# Designing a minibinder for a MarR family regulator

The target is a MarR family winged helix-turn-helix transcriptional regulator from Paracoccaceae.

Target sequence: MTQKSDLLYDLILLARPIHQQVEAAIAAMLSETTVTVRMRAVLEQLENLETATVPQVAKQLGIQRQYVQVMMNEVEAAGLVKKQVNPAHKRSVLFELSSAGKNVITQIRKAEMAVVESISQELTFDSVNKAHQVAEHVLEGFRNLNESLKA

Starting binder: NKLEKIFKKIYTVRRALKKLRQKKEQLEVTLEELEDENEETGGKDEEVIEAIEKTEKKIEKIIKIIKKARKKKRKLNKEYDKVAEEEREEKEEQ

The two are predicted to dock like this:
């Protein structure tokens, strides 16, 4: 008999292919712009965090800070971010979106949401809400495990 | 309707928790970097020591706020499920 845990595991395994297909769609949407997929990833993090250092963005993206530094240099050269002095740690530079950076990420999100809206047409509100609750539960379970492993 | 009102509250708390967790992680990264700097300076830079203490206090405050928000979300999720079940039972009786 198929167990509930087998079904949950299959759901967890969808995380990677979902991410990969979303990135492919974003890359296609960006093909007419000068913004690369990796530049968009940095801009999105800065929008969410409002201000952030390179190590903070690296933590969010789950990649090494040296790669984020390259990406940050790219978006800075394109005029999409600006630097601030970091009052909490003066050796560390804070970045935030420029007005141009905000405009770029807003237009990208608008295109993304058009696709999301189209996909949602065949889904019920309750099914989407339940799926989110399940995903949150899974995420919390692994966060709790990872926290206990640090002890 | 009832479900829609409850969900709006859930969504608000959901978004707030996401932002709080991101801020907590930002502070934890800052703390780690300050602790590395403190070690490099032999614990003698008073500005670094003060920054560590301020950062630790901010993290403690956020942990408390996260705990309260998680409790509120759990209560709202239970309320949503209860109302959704009541509406389902009403439809079956008709």
């Amino acid at each position: 008999m198929t167990q509930k845990s087998d079904l949950l595991y299959d759901l967890i395994l969808l995380a990677r292919p979902i991410h990969q297909q979303v990135e492919a769609a974003i890359a296609a949407m960006l093909s007419e712009t000068t913004v690369t997929v990796r530049m968009r990833a940095v801009l999105e993090q800065l929008e969410n965090l409002e201000t952030a250092t390179v190590p903070q963005v690296a933590k969010q993206l789950g990649i090494q800070r040296q790669y984020v530094q390259v990406m940050m240099n790219e978006v800075e050269a394109a005029g999409l971010v600006k630097k601030q002095v970091n009052p909490a740690h003066k050796r560390s530079v804070l970045f935030e979106l420029s007005s141009a950076g905000k405009n770029v990420i807003t237009q990208i999100r608008k295109a993304e949401m058009a696709v999301v809206e189209s996909i949602s047409q065949e889904l019920t509100f309750d099914s989407v809400n339940k799926a989110h609750q399940v995903a949150e539960h899974v995420l919390e379970g692994f966060r709790n495990l990872n926290e206990s492993l640090k002890a | 309707n009832k479900l829609e009102k409850i969900f709006k509250k859930i969504y608000t708390v959901r978004r707030a928790l996401k932002k709080l967790r991101q801020k907590k992680e930002q502070l934890e990264v800052t703390l780690e970097e300050l602790e590395d700097e403190n070690e490099e300076t032999g614990g003698k830079d008073e500005e670094v020591i003060e920054a560590i203490e301020k950062t630790e206090k901010k993290i403690e405050k956020i942990i408390k706020i996260i705990k309260k928000a998680r409790k509120k979300k759990r209560k709202l999720n239970k309320e949503y499920d209860k109302v959704a079940e009541e509406e389902r039972e009403e439809k079956e009786e008709q």

Every structure and outcome here is a computed prediction, with no measured affinity behind it.

## 1. What does Phe7Tyr do?

Predicted affinity is essentially unchanged, so the starting design remains the reference, the best design so far. On the binder's first helix, either ring rests against the target's Phe125 and Asn129. The added hydroxyl finds no hydrogen-bond partner there.

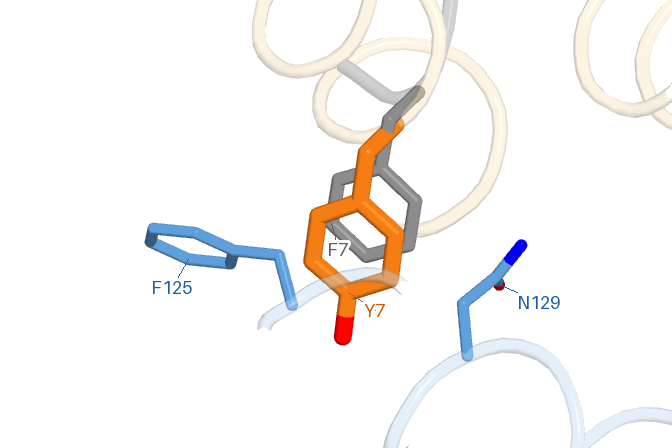
Phe7Tyr beside Phe125 and Asn129, with the old side chain gray, the new one orange and target residues blue. Throughout, dashed lines are the polar contacts of just the one model drawn; a bond that most other predictions lack is treated as absent in the text.

## 2. How does Val29Tyr/Glu47Asp fare?

Predicted affinity falls, and the pair is dropped. Tyr29 meets the same target residues as valine (Pro55, Gln56 and Lys59), but binder Glu33 loses touch with Pro55, perhaps displaced by the bulky ring. On the second helix, Asp47 gives up a marginal contact with target Lys90. Either mutation could be responsible.

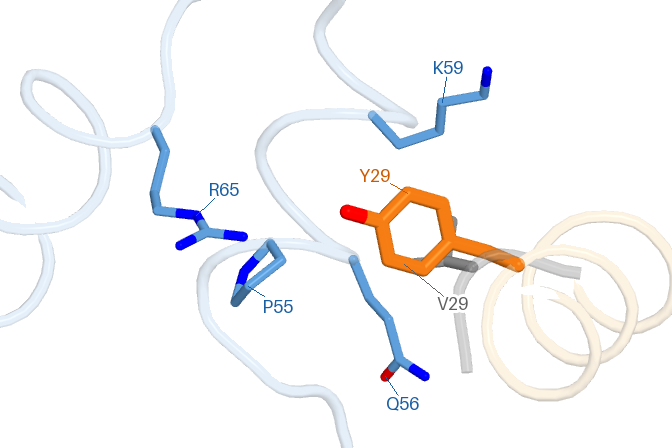
Val29Tyr with target Pro55, Gln56, Lys59 and Arg65.

## 3. What follows from Leu34Met/Asn77Asp?

Predicted affinity holds level, and the reference stands. Methionine lies against the target's loop residue His89, as leucine did. Asp77 turns a glancing contact with target Gln133 into a hydrogen bond, without evident benefit.

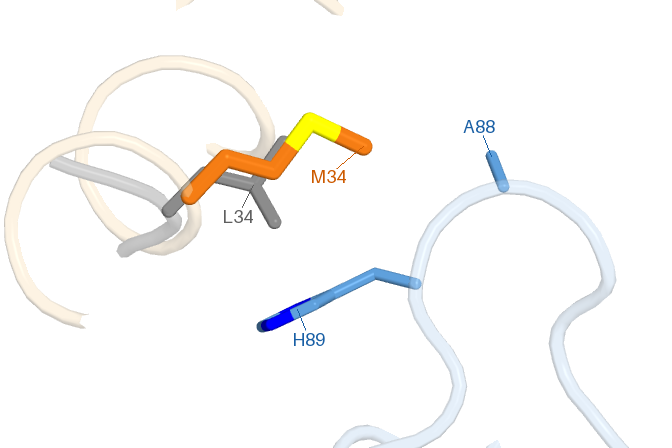
Leu34Met near target Ala88 and His89.

## 4. What happens with Arg14Gln/Thr30Pro?

This pair lowers predicted affinity and is discarded. Gln14 hydrogen-bonds to target His132 but loses arginine's hydrogen bond to Asn129 and salt bridge to Glu136. Pro30 lacks threonine's hydrogen bond to target Gln56. Proline may also distort the helix, which would fit the contacts lost at binder Gln26, Glu33 and Leu34.

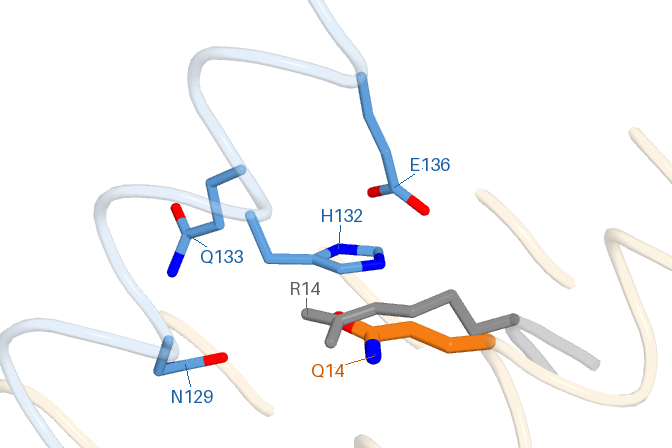
Arg14Gln among target Asn129, His132, Gln133 and Glu136.

## 5. What is the effect of Glu37Trp?

Predicted affinity hardly moves, and the mutation is not kept. Glutamate offers a hydrogen bond to target His89 and a salt bridge to Arg91, whereas tryptophan only leans on Arg91. Its broad ring may make up for the lost polar contacts.

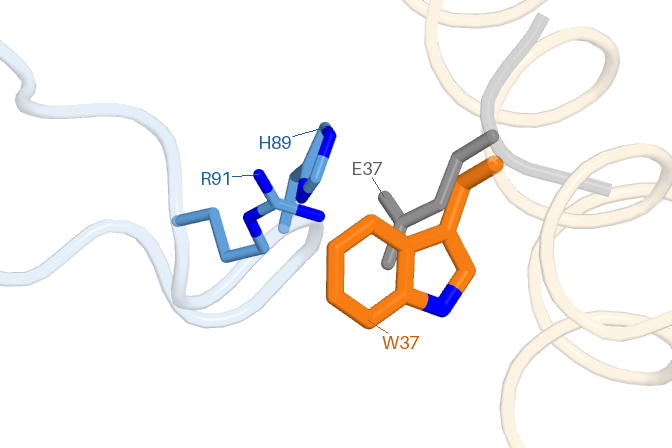
Glu37Trp beside target His89 and Arg91.

## 6. How does Lys73Arg compare?

Predicted affinity rises, making this the new reference. From the binder's second helix, lysine forms a salt bridge with target Glu136. Arginine lies against Glu136 and pairs with both it and Glu140. Its wide, charged guanidinium group probably helps it span these acids, which sit a helical turn apart.

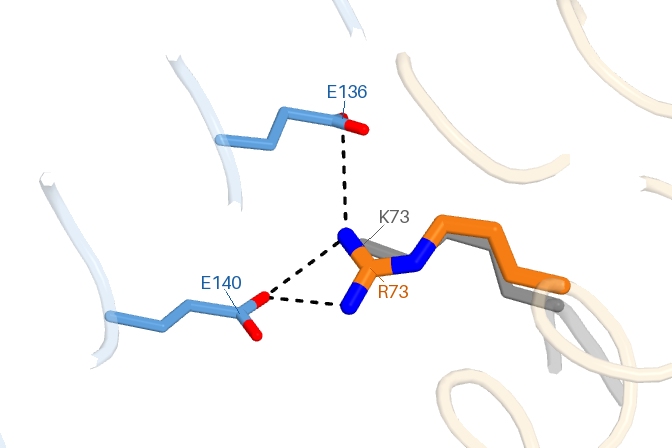
Lys73Arg facing target Glu136 and Glu140.

## 7. What does Glu25Lys/Gln26Met do?

Predicted affinity stays about the same, so neither is retained. Lys25 trades a hydrogen bond to target Gln60 for packing against Lys59 and Gln60. Met26 still touches target Leu49 and Gln56 but loses glutamine's hydrogen bonds to Gln56 and the Thr51 backbone. New contacts, including those of binder Gln22 with Gln60, may offset the losses.

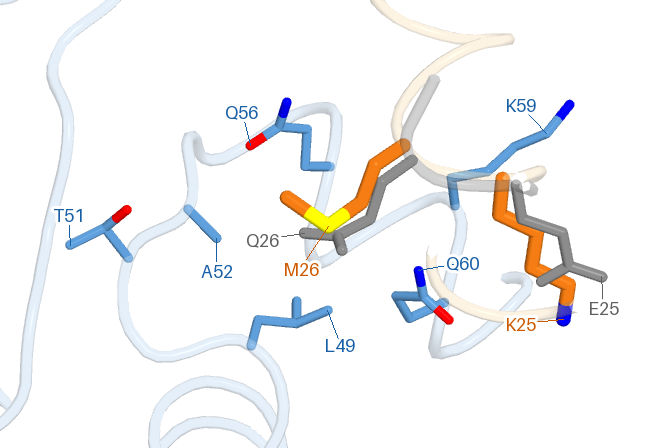
Glu25Lys/Gln26Met with target Leu49, Thr51, Gln56, Lys59 and Gln60.

## 8. What follows from Asn77His?

There is no clear shift in predicted affinity, and Asn77 stays. In the current reference it touches and hydrogen-bonds to target Gln133, while histidine only touches it. As in round 3, that bond seems to count for little.

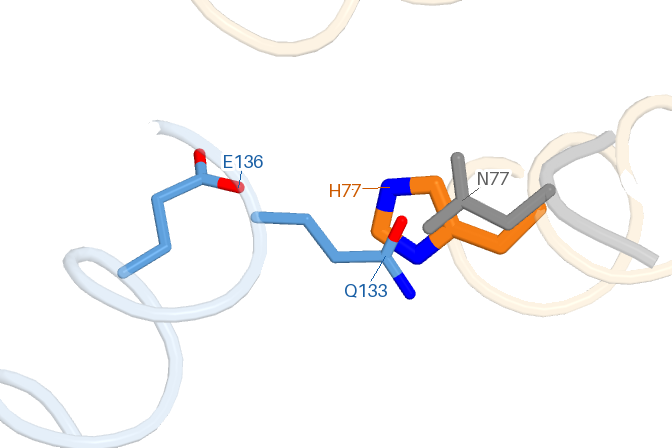
Asn77His near target Gln133 and Glu136.

## 9. How does Arg21His/Arg73Lys fare?

Predicted affinity is comparable, leaving the reference in place. Lys73 gives up the bridge to target Glu140. His21 also loses a bridge to Glu140, but replaces arginine's like-charge encounter with target Arg143 with packing and a hydrogen bond. Since round 6 favors Arg73, His21 may be compensating for the reversal.

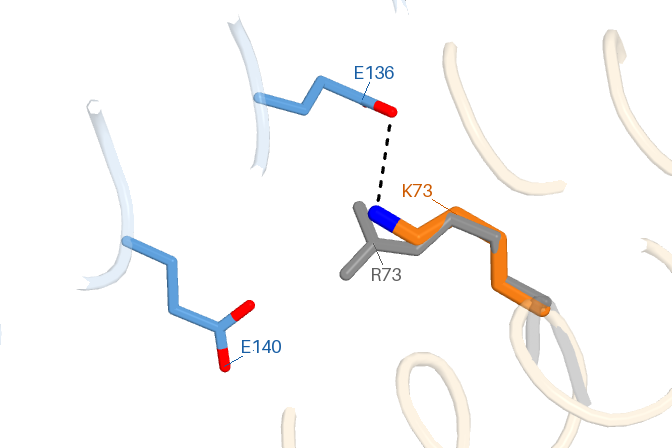
Arg73Lys opposite target Glu136 and Glu140.

## 10. What happens with Arg14Leu/Arg70His?

Predicted affinity is lower, and both are set aside. Leu14 still fits against target His132 and Glu136, but cannot form the salt bridge or the hydrogen bonds to Asn129. His70 only grazes target Glu140, and binder Arg73 loses its bridge there too. Withdrawing so much positive charge from an acidic surface is a plausible cause.

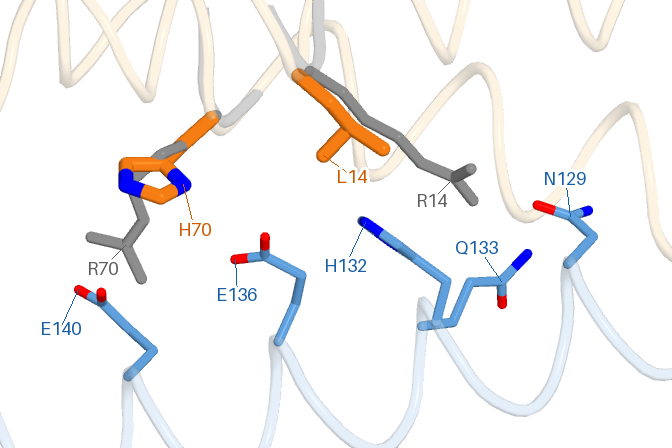
Arg14Leu/Arg70His along target Asn129, His132, Glu136 and Glu140.

## 11. What is the effect of Arg21Tyr/Glu47Lys?

The pair leaves predicted affinity much as it was and is not adopted. Tyr21 rests on target Arg143, removing the like-charge pairing but also the bridge to Glu140. Lys47 loses the salt bridge that glutamate makes with target Lys90 in this reference. A gain and a loss could be cancelling.

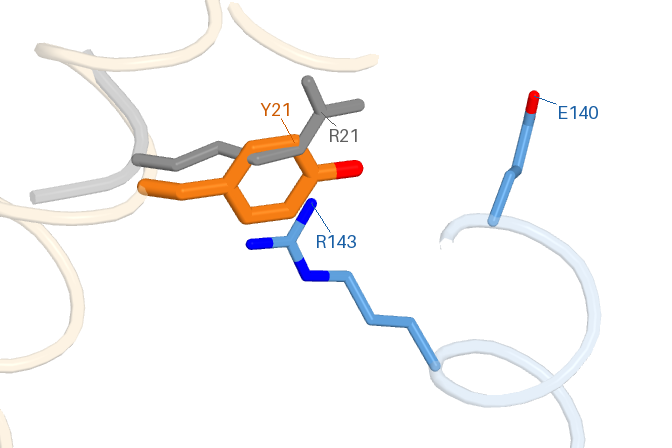
Arg21Tyr beside target Glu140 and Arg143.

## 12. How does Arg14Lys/Glu47Leu compare?

Predicted affinity declines, so the reference holds. Lys14 keeps the bridge to target Glu136 and hydrogen-bonds to His132, but no longer bonds to Asn129. Leu47 loses target Lys90, and binder Arg73 loses its Glu136 bridge. Charge alone may not suffice at position 14, though the paired mutation leaves this uncertain.

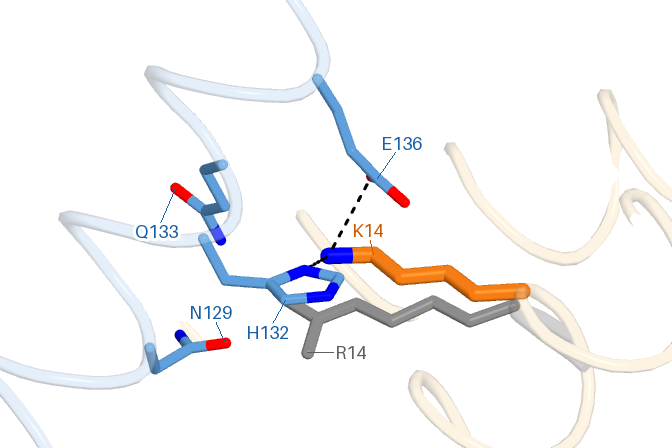
Arg14Lys among target Asn129, His132, Gln133 and Glu136.

## 13. What does Phe7Thr/Glu25Gln do?

Predicted affinity drops, and neither is kept. The small Thr7 touches target Phe125 but no longer Asn129. Gln25 preserves the hydrogen bond to target Gln60 and adds contact with Lys59. Losing the ring therefore looks the likelier cause, although it is not tested alone.

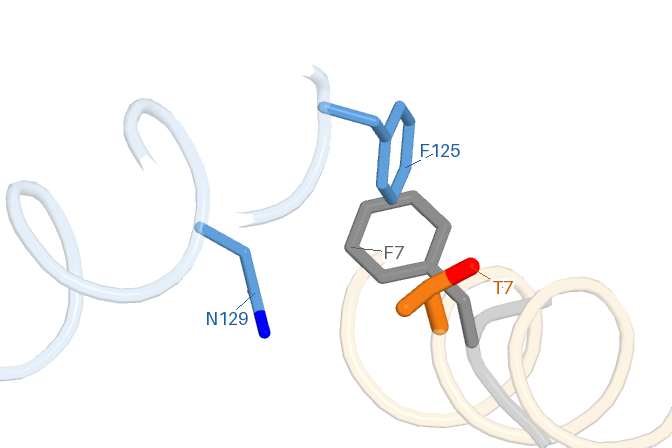
Phe7Thr near target Phe125 and Asn129.

## 14. What follows from Arg21Tyr/Arg70Ser?

Predicted affinity is higher, and this becomes the reference. Tyr21 again lies on target Arg143, while Ser70 scarcely reaches Glu140. Both old arginines lose their bridges to Glu140, but binder Arg74 takes over, and binder Asn77 moves its hydrogen bond from target Gln133 to Glu136. Thinning out crowded positive charges may help, though neither mutation can be credited alone.

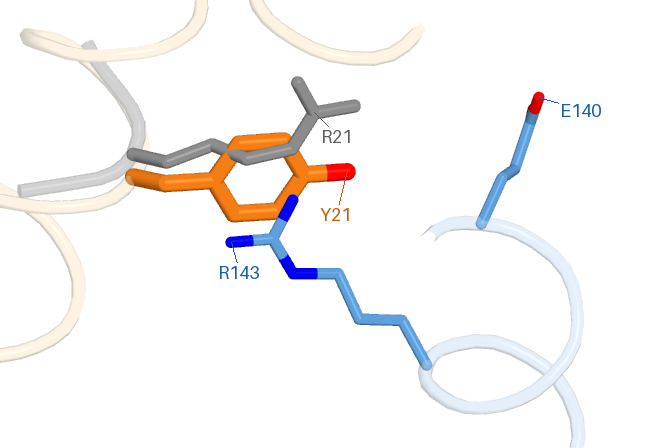
Arg21Tyr with target Glu140 and Arg143.

## 15. How does Asn77Lys fare?

Predicted affinity falls steeply, so Asn77 remains. Lysine loses the hydrogen bond to target Glu136 and only brushes Gln133. Binder Arg73 also stops packing against Glu136, and binder Asp81 loses its bridge to target Lys130. Since aspartate and histidine are tolerated in earlier references, lysine's length or positive charge may be unsettling its neighbors.

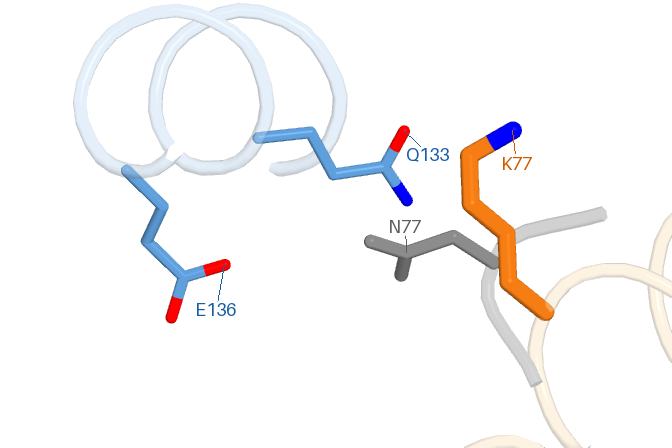
Asn77Lys beside target Gln133 and Glu136.

## 16. What happens with Glu25Met/Glu37Asp?

Predicted affinity rises, and both are carried forward. Met25 gives up the hydrogen bond to target Gln60, but its flexible, nonpolar chain lies across Leu49, Gln56, Lys59 and Gln60. The shorter Asp37 keeps glutamate's contacts with target His89 and Arg91, and binder Glu33 now touches His89 too. Methionine's wider packing is a plausible explanation, but its contribution is not isolated.

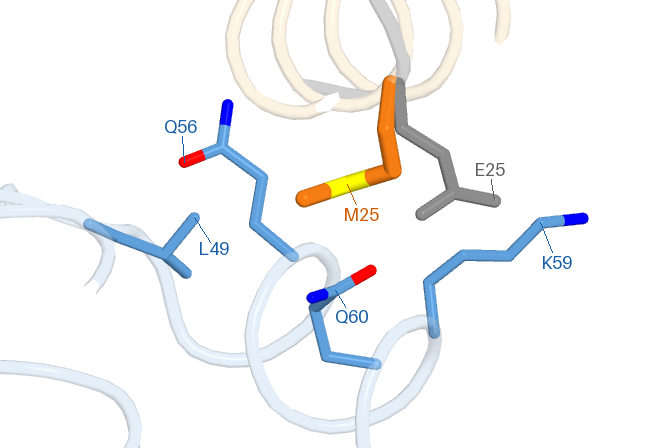
Glu25Met against target Leu49, Gln56, Lys59 and Gln60.

## What does this target want from a binder?

The best design overall comes from round 16 and carries Arg21Tyr/Glu25Met/Glu37Asp/Arg70Ser/Lys73Arg. Its predicted affinity is far higher than the starting design's, and its interface is modelled with confidence.

Final binder: NKLEKIFKKIYTVRRALKKLYQKKMQLEVTLEELEDDNEETGGKDEEVIEAIEKTEKKIEKIIKIIKKASKKRRKLNKEYDKVAEEEREEKEEQ

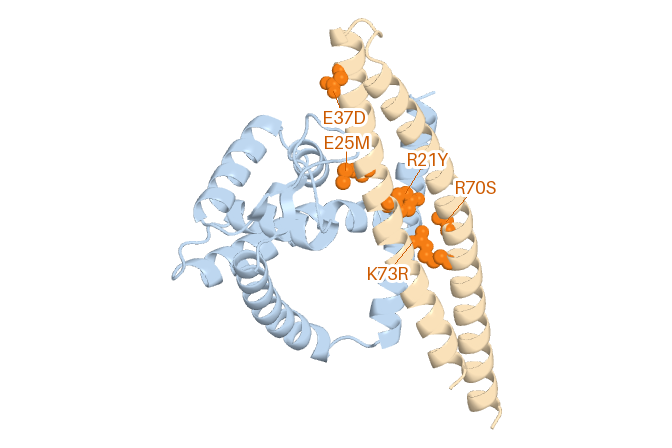
The final complex, with the target pale blue, the binder pale orange and side chains that differ from the start as orange spheres.

Along the target helix bearing Glu136 and Glu140, the predictions favor well-placed arginines at binder positions 14, 73 and 74. Only Arg73 is shown to help by a single mutation. Arg14 also bonds to target Asn129, and every pair replacing it has lower predicted affinity. Nearby, the favored binder has an aromatic ring at 7 against target Phe125, a compact polar residue at 77, and Tyr21 against target Arg143, combined with a small Ser70.

Around target Leu49 and Pro55 to Gln60, the predictions favor nonpolar packing from binder Met25 and Val29, with Gln26 and Thr30 supplying hydrogen bonds. Binder Glu33, Asp37, Glu40 and Glu47 pair with the target's basic Arg65, Arg91 and Lys90, although position 37 also tolerates tryptophan.

The clearest thing to avoid is lysine at binder position 77. With less certainty, because they come in pairs, the predictions also argue against replacing Arg14, shrinking Phe7, or placing a bulky ring at 29 or proline at 30.